The target is an Imm63 family immunity protein from Gordonia.

Target sequence: MTDTDGDPQSRLDGLKLRLNEAVRHFEQVAGEKVRRAELPGEFPDSPGGFLSVDPDGRYRFEIRERGEPTALIVSDRIDEVVLGVMSDVASSHAQSAALRHPDYESVNDARRLWFPRWSRLMHSLSPEWGRHTDREISEILKTYPFD

Starting minibinder sequence: MSERERERARELVRYLIRRLLKYSTKKVSEELLEEMIDKVAEIAIKRKLPSKEILRLAKEIFEEYMEKLEEQ

Modelled complex:
Amino acid sequence: MTDTDGDPQSRLDGLKLRLNEAVRHFEQVAGEKVRRAELPGEFPDSPGGFLSVDPDGRYRFEIRERGEPTALIVSDRIDEVVLGVMSDVASSHAQSAALRHPDYESVNDARRLWFPRWSRLMHSLSPEWGRHTDREISEILKTYPFD
Amino acid sequence: MSERERERARELVRYLIRRLLKYSTKKVSEELLEEMIDKVAEIAIKRKLPSKEILRLAKEIFEEYMEKLEEQ
């Protein structure tokens, strides 16, 4: 382990590398391009928010508005931040696919179309991420069952 | 109004609304989604709302639109 593992800039570079790898993997398994607007940017004023590392070494995805930070994901682990970003990418792509699905007009709840696709995309990226997504879907349906 | 600031607000609102759709049984067309995003983003920029208030506004407008869909 080098001193750069504790340095905020070095940790941020590692986070960005891991996210880029996950994005390339997603594009491969989904067959769909991920636009830059779907991802956090490099600067505080980026349209999709940005990644940072705080002085305590925690990884952050956040959006700042007029100098006030709003952190959307904070974790000691790179994998948890990358999972959170990629879950949102996958759900967004699944929602868009549902709008084009031949059964769209016949279902009463579009989640019947995009929850399964969201799950499949996350499983393709990682079995562990797929299980996490399935648990999230199960919890959602307990409170907000399909219509 | 800066184009970057407008795009930033729109992407934040889109992000939030897409997360709220996990909890909604109603179908939302592409046109309705963009309408909600436009409405929230215009107010947020005009009033220079911080991100926390943008999130609150987006939830309120989302709920308003879902109520209208239910009445149909």

Nothing here is measured in the laboratory: every structure and every effect on binding is a model's prediction.

## Mutant 1: R8M

Consider R8M, which is predicted to leave binding about the same. In the binder's first helix, Arg8 forms a salt bridge with target Glu65, hydrogen-bonds to the Arg64 backbone and touches Asp45. Methionine trades these for contact with target Pro47, suggesting that the polar contacts are replaceable. The starting design remains the parent sequence, the best design so far and the basis for the next mutant.

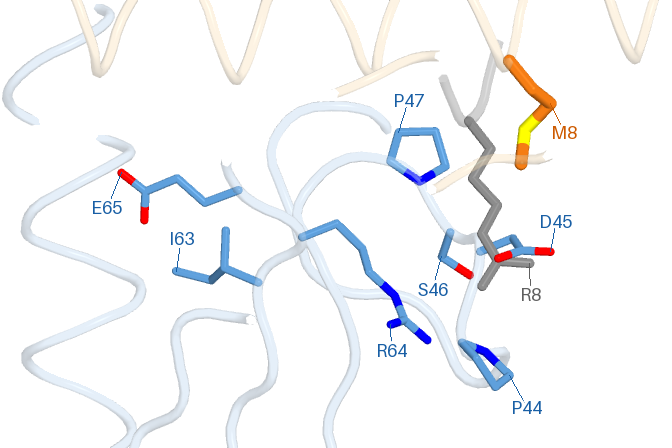
R8M, with the old side chain in gray, the new one in orange and target residues, including Asp45, Pro47 and Glu65, in blue. Throughout, dashed lines are the polar contacts of just the one model drawn; only those that persist from model to model count as bonds in the text.

## Mutant 2: T25S

With T25S, the binder is predicted to hold the target more tightly. Thr25, in the loop after the first helix, rests against target Asp147. Serine keeps that contact, adds a hydrogen bond to Asp147 and touches target Asp109, perhaps because losing the methyl group lets the hydroxyl settle into place. Elsewhere, binder Arg4 gains a salt bridge with target Asp45, and binder Arg18 a hydrogen bond to target Gln95. T25S joins the parent sequence.

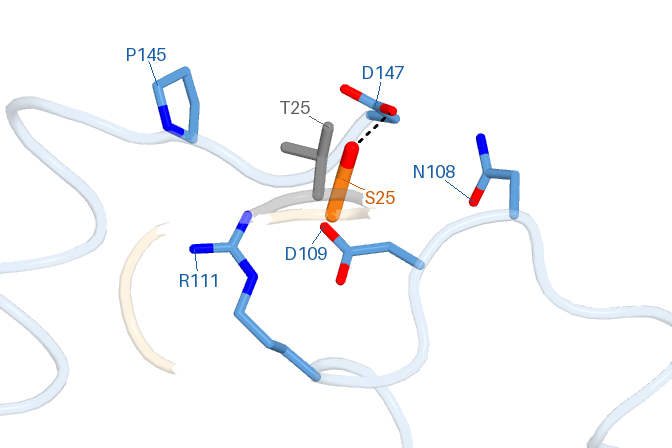
T25S beside target Asp109 and Asp147.

## Mutant 3: R18A

The R18A mutant shows greatly reduced predicted binding. From the first helix, the Arg18 side chain lies against target Ser92 and hydrogen-bonds to it and to Gln95. Alanine keeps only the bond from its backbone to Gln95, and binder Arg4 and Glu7 also lose contacts. A methyl group is probably too small to cover this stretch of target helix. Arg18 stays.

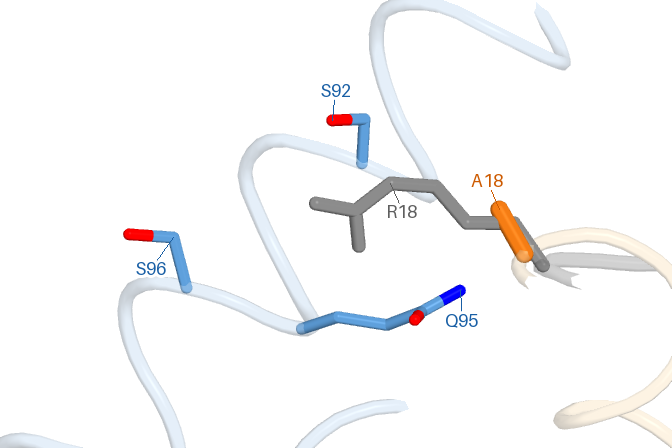
R18A beside target Ser92, Gln95 and Ser96.

## Mutant 4: Y15K

Compared with the parent sequence, Y15K is predicted to enhance affinity. Tyr15, in the first helix, touches target Leu72 and hydrogen-bonds to Asp88, whereas lysine touches target Gly48. Binder Arg18 gains a hydrogen bond to target Ser96, while binder Arg4 and Glu7 lose contacts. These exchanges do not clearly explain the gain, though a positive charge may suit the neighborhood of Asp88. Y15K is carried forward.

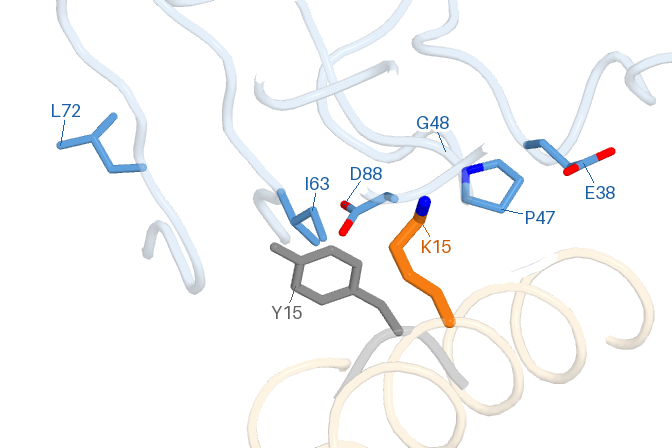
Y15K beside target Gly48, Leu72 and Asp88.

## Mutant 5: Y23I

With Y23I, the modelled complex seems about as tightly bound. Tyr23, at the end of the first helix, lies against target Ile140 and Tyr144. The smaller isoleucine reaches only Tyr144, so neither the ring nor its contact with Ile140 appears essential. The parent sequence is unchanged.

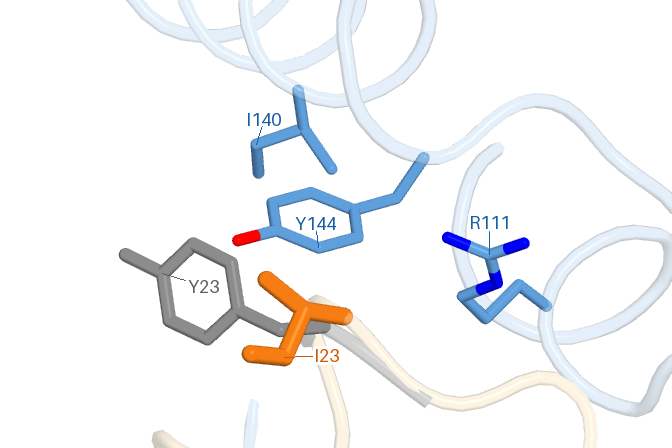
Y23I beside target Ile140 and Tyr144.

## Mutant 6: K22M, Y23K, K68I

Together, K22M, Y23K and K68I make predicted binding weaker. In the first helix, Lys22 lies along target Trp114, Trp118 and Ile140 and forms a salt bridge with Glu136. Methionine keeps the nonpolar contacts but cannot form the bridge. Binder Lys23 keeps target Tyr144 and loses Ile140, and binder Leu21 parts from target Gln95. Position 68, in the third helix, has no lasting contact either way. The lost salt bridge is a plausible cause, but this mutant cannot isolate it. None of the mutations is kept.

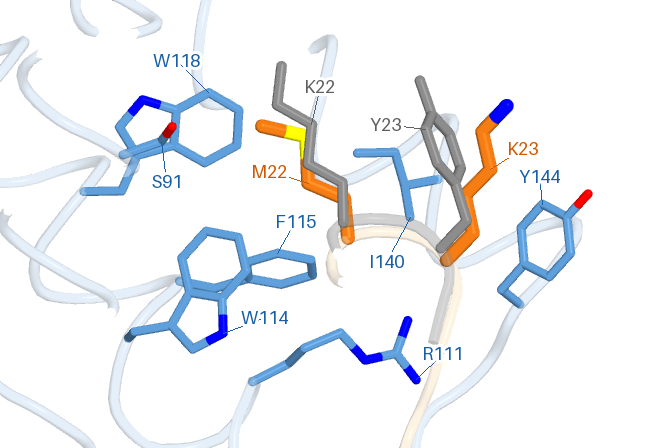
K22M and Y23K beside target Trp114, Trp118, Ile140 and Tyr144.

## Mutant 7: E11F

Consider E11F, which is expected to leave binding much as it is. Glu11, in the first helix, pairs with target Arg35 and touches Ala37 and Pro47. Phenylalanine gives up the salt bridge and lies against target Glu38 and Pro47. That packing, or a new salt bridge from binder Glu5 to target Arg66, may offset the loss. Glu11 stays.

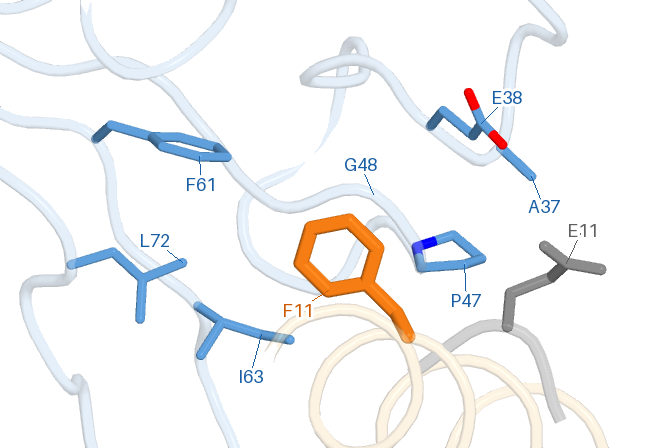
E11F beside target Ala37, Glu38 and Pro47.

## Mutant 8: K27F

With K27F, the binder is predicted to hold the target about as tightly. Lys27, in the binder's loop, hydrogen-bonds to the backbone of target Tyr104, Glu105 and Val107 and touches Tyr104 and Ala110. Phenylalanine loses the bonds but extends the packing to Val107 and Leu113. Nonpolar contact seems to compensate for polar contact, and the parent sequence keeps Lys27.

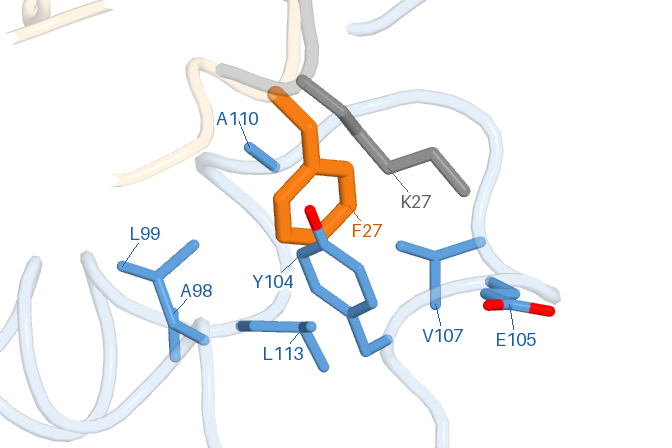
K27F beside target Tyr104, Val107, Ala110 and Leu113.

## Mutant 9: R18F

The R18F mutant shows little change in predicted binding. Phenylalanine loses arginine's hydrogen bond to target Ser96, but covers Ser92 and Gln95 and keeps the backbone bond to Gln95. The binder also shifts, pairing its Glu7 with target Arg35. Set beside R18A, this suggests that bulk matters more than charge at position 18. The mutation is not adopted.

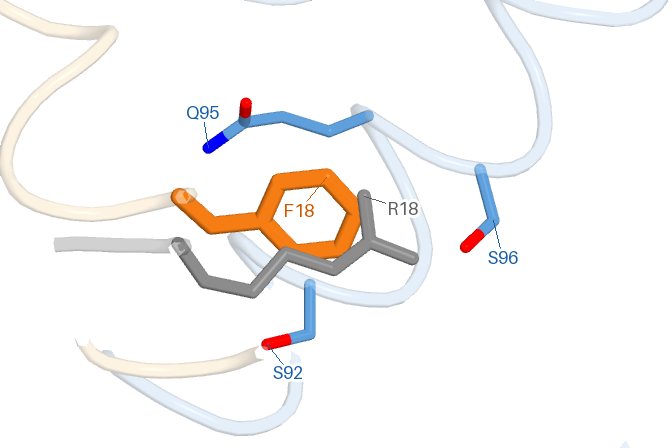
R18F beside target Ser92, Gln95 and Ser96.

## Mutant 10: E11V, R14W, S25K

Relative to the parent sequence, E11V, R14W and S25K together are predicted to reduce affinity. Binder Val11 loses the salt bridge with target Arg35. Tryptophan at nearby position 14 removes a positive charge close to that arginine and touches target Glu38 and Ser92. Binder Lys25 still meets target Asp147, but loses serine's hydrogen bond to it and the contact with Asp109. Since E11F tolerates losing the same salt bridge, S25K is a reasonable but unproven suspect. All are dropped.

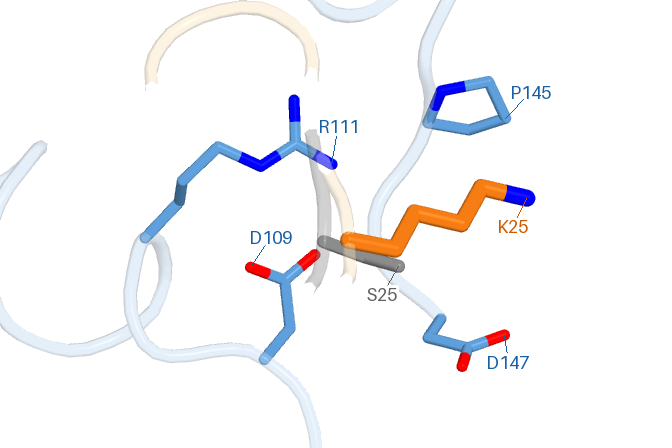
S25K beside target Asp109 and Asp147.

## Mutant 11: K22D

With K22D, the modelled complex seems far more loosely bound. The binder cannot be placed reliably, so there are no new contacts to read. Aspartate is probably too short to lie along target Trp114, Trp118 and Ile140 as lysine does, and it would bring a negative charge toward Glu136. Lys22 stays.

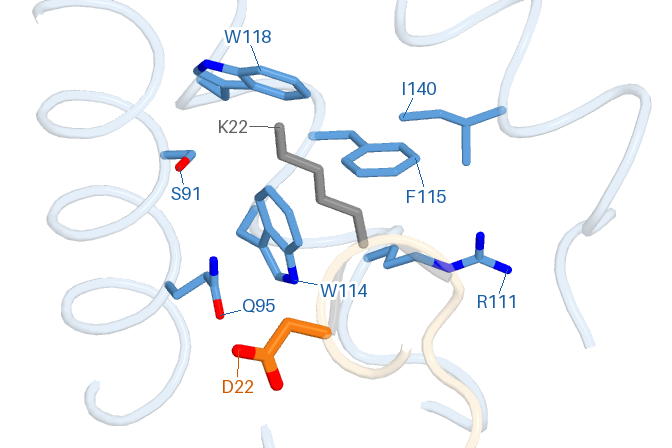
K22D with target Trp114, Trp118 and Ile140.

## Mutant 12: K22Q

K22Q makes predicted binding weaker. Glutamine keeps the backbone hydrogen bond to target Arg111 and the contacts with Trp114 and Ile140, but loses Trp118 and the Glu136 salt bridge. The site seems to favor both parts of lysine, the long hydrocarbon stem and the charged tip. The parent sequence stands.

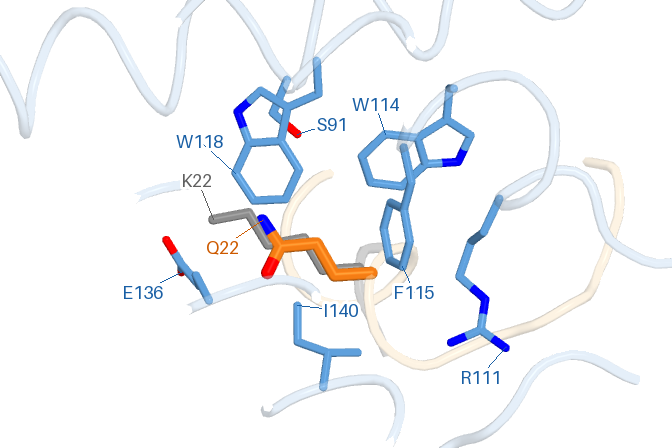
K22Q beside target Trp114, Trp118, Glu136 and Ile140.

## Mutant 13: R8K

Consider R8K, which is predicted to have little effect on binding. In the current parent sequence, Arg8 simply rests against target Pro47. Lysine preserves the charge and that contact and also touches target Asp45, a conservative exchange that fits the outcome. Arg8 is retained.

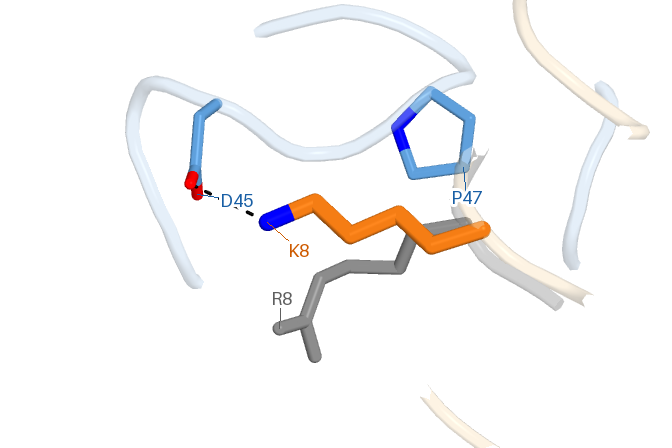
R8K beside target Asp45 and Pro47.

## Mutant 14: S25R

With S25R, the binder is expected to hold the target less tightly. Arginine reaches the backbone of target Pro145, but loses the hydrogen bond to Asp147 and the contact with Asp109. It also places its charge near target Arg111. Despite the nearby aspartates, a small hydroxyl appears to fit better than a long, positive side chain. Ser25 stays.

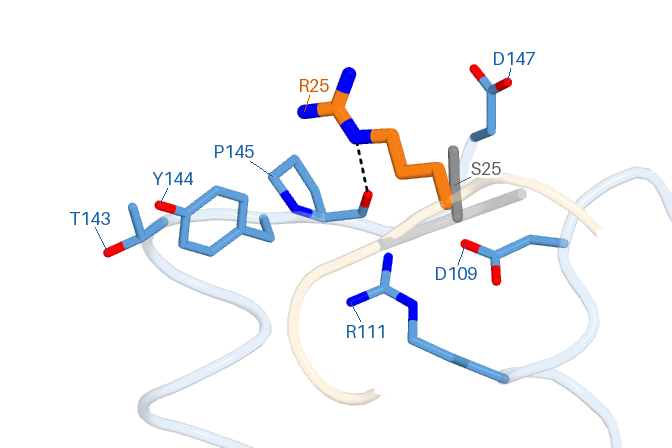
S25R beside target Asp109, Arg111, Pro145 and Asp147.

## Mutant 15: S24L

The S24L mutant shows reduced predicted binding. Serine and leucine at this loop position both hydrogen-bond through their backbone to target Arg111. Binder Lys15 loses contact with target Gly48, but that also happens in neutral mutants, so the contacts do not explain the result. The mutation is dropped.

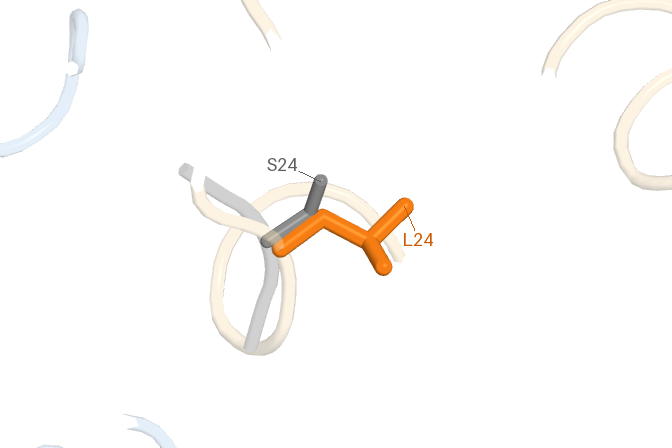
S24L, with no target residue close enough to be drawn.

## Mutant 16: K27Y

Compared with the parent sequence, K27Y is predicted to roughly preserve affinity. Tyrosine keeps hydrogen bonds to the backbone of target Tyr104 and Val107, loses the bond to Glu105 and adds packing against Val107. As with phenylalanine, a ring seems an acceptable substitute here. Lys27 remains.

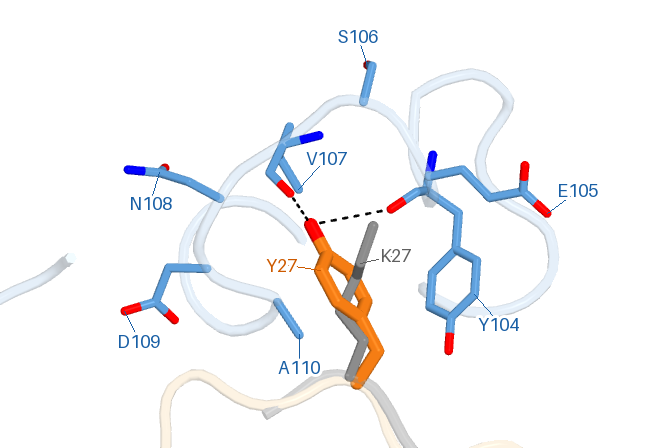
K27Y beside target Tyr104, Glu105, Val107 and Ala110.

## Mutant 17: R19K

With R19K, the computed complex seems about as tightly bound. At this position in the first helix, arginine and lysine each form a salt bridge with target Asp88, so either positive group appears to serve. The parent sequence keeps Arg19.

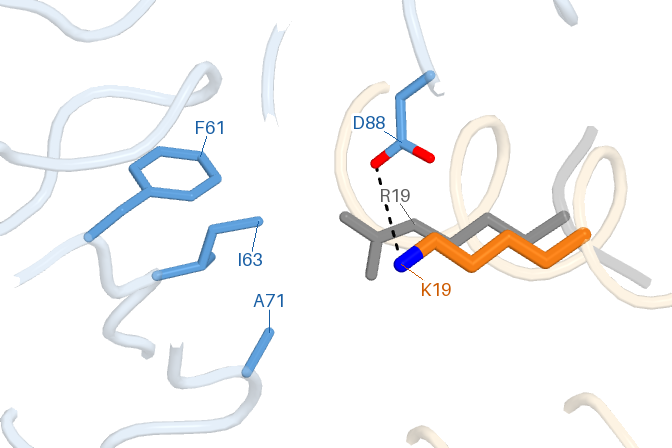
R19K beside target Phe61, Ile63 and Asp88.

## Mutant 18: E5Y, Y23K, L55A

Together, E5Y, Y23K and L55A make predicted binding stronger. Early in the first helix, Tyr5 reaches target Pro47, where glutamate has no lasting contact. Binder Lys23 keeps target Tyr144 but loses Ile140, and Ala55, in the binder's third helix, gives up leucine's contact with target Thr70. The binder shifts, and its Arg4 and Glu7 gain salt bridges with target Glu42 and Arg35, respectively. This new seating may underlie the gain, but no single mutation can be credited. All three enter the parent sequence.

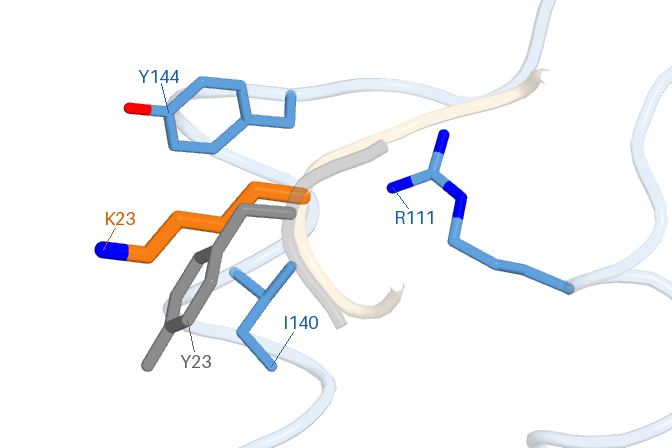
Y23K beside target Arg111, Ile140 and Tyr144.

## Mutant 19: Y5F, R18Y, K27D

Consider Y5F, R18Y and K27D, which together are predicted to worsen binding greatly. No reliable placement of the binder emerges. In the parent sequence, Tyr5 touches target Pro47, Arg18 bonds to target Ser92 and Gln95, and Lys27 bonds to the target backbone around Tyr104. Aspartate cannot donate lysine's hydrogen bonds or pack like a ring, which makes K27D a suspect, though the other mutations may contribute. None is kept.

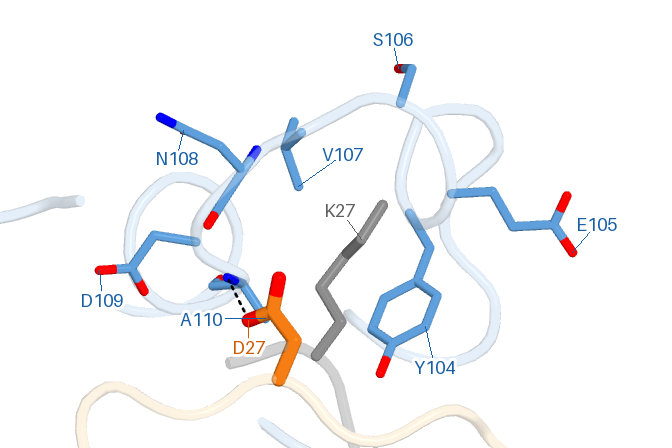
K27D with target Tyr104, Glu105 and Val107.

## The resulting design

The best design is mutant 18, which carries E5Y, Y15K, Y23K, T25S and L55A. It is predicted to bind far better than the starting design, and its interface is modelled with confidence.

Final sequence: MSERYRERARELVRKLIRRLLKKSSKKVSEELLEEMIDKVAEIAIKRKLPSKEIARLAKEIFEEYMEKLEEQ

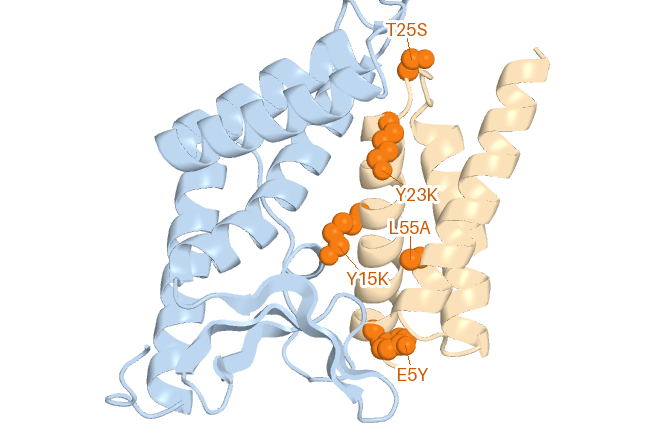
The whole final complex, with the target in pale blue, the binder in pale orange and the side chains that differ from the start as orange spheres.

## What the target wants from a binder

The predictions favor an interface carried by the binder's first helix and the loop that follows. Position 22 does best with lysine, its stem against target Trp114, Trp118 and Ile140 and its tip paired with Glu136. Position 18 appears to need a large side chain over target Ser92 and Gln95, and arginine or phenylalanine serves. In the loop, serine is favored at 25, where it bonds to target Asp147, and over leucine at 24 for reasons that remain unclear. Position 27 accepts lysine or an aromatic ring beside target Tyr104.

Near target Asp88, the predictions prefer lysine to tyrosine at binder position 15 and accept arginine or lysine at 19. Positions 8, 11 and 23 tolerate the single mutations tried, while binder Tyr5, Lys23 and Ala55 are supported only as a set.

For predicted affinity, the changes to avoid are shrinking position 18 to alanine, placing a neutral or acidic residue at 22, and putting leucine at 24 or a long, positive side chain at 25. Aspartate at 27 also deserves caution, although it is tested only alongside other mutations.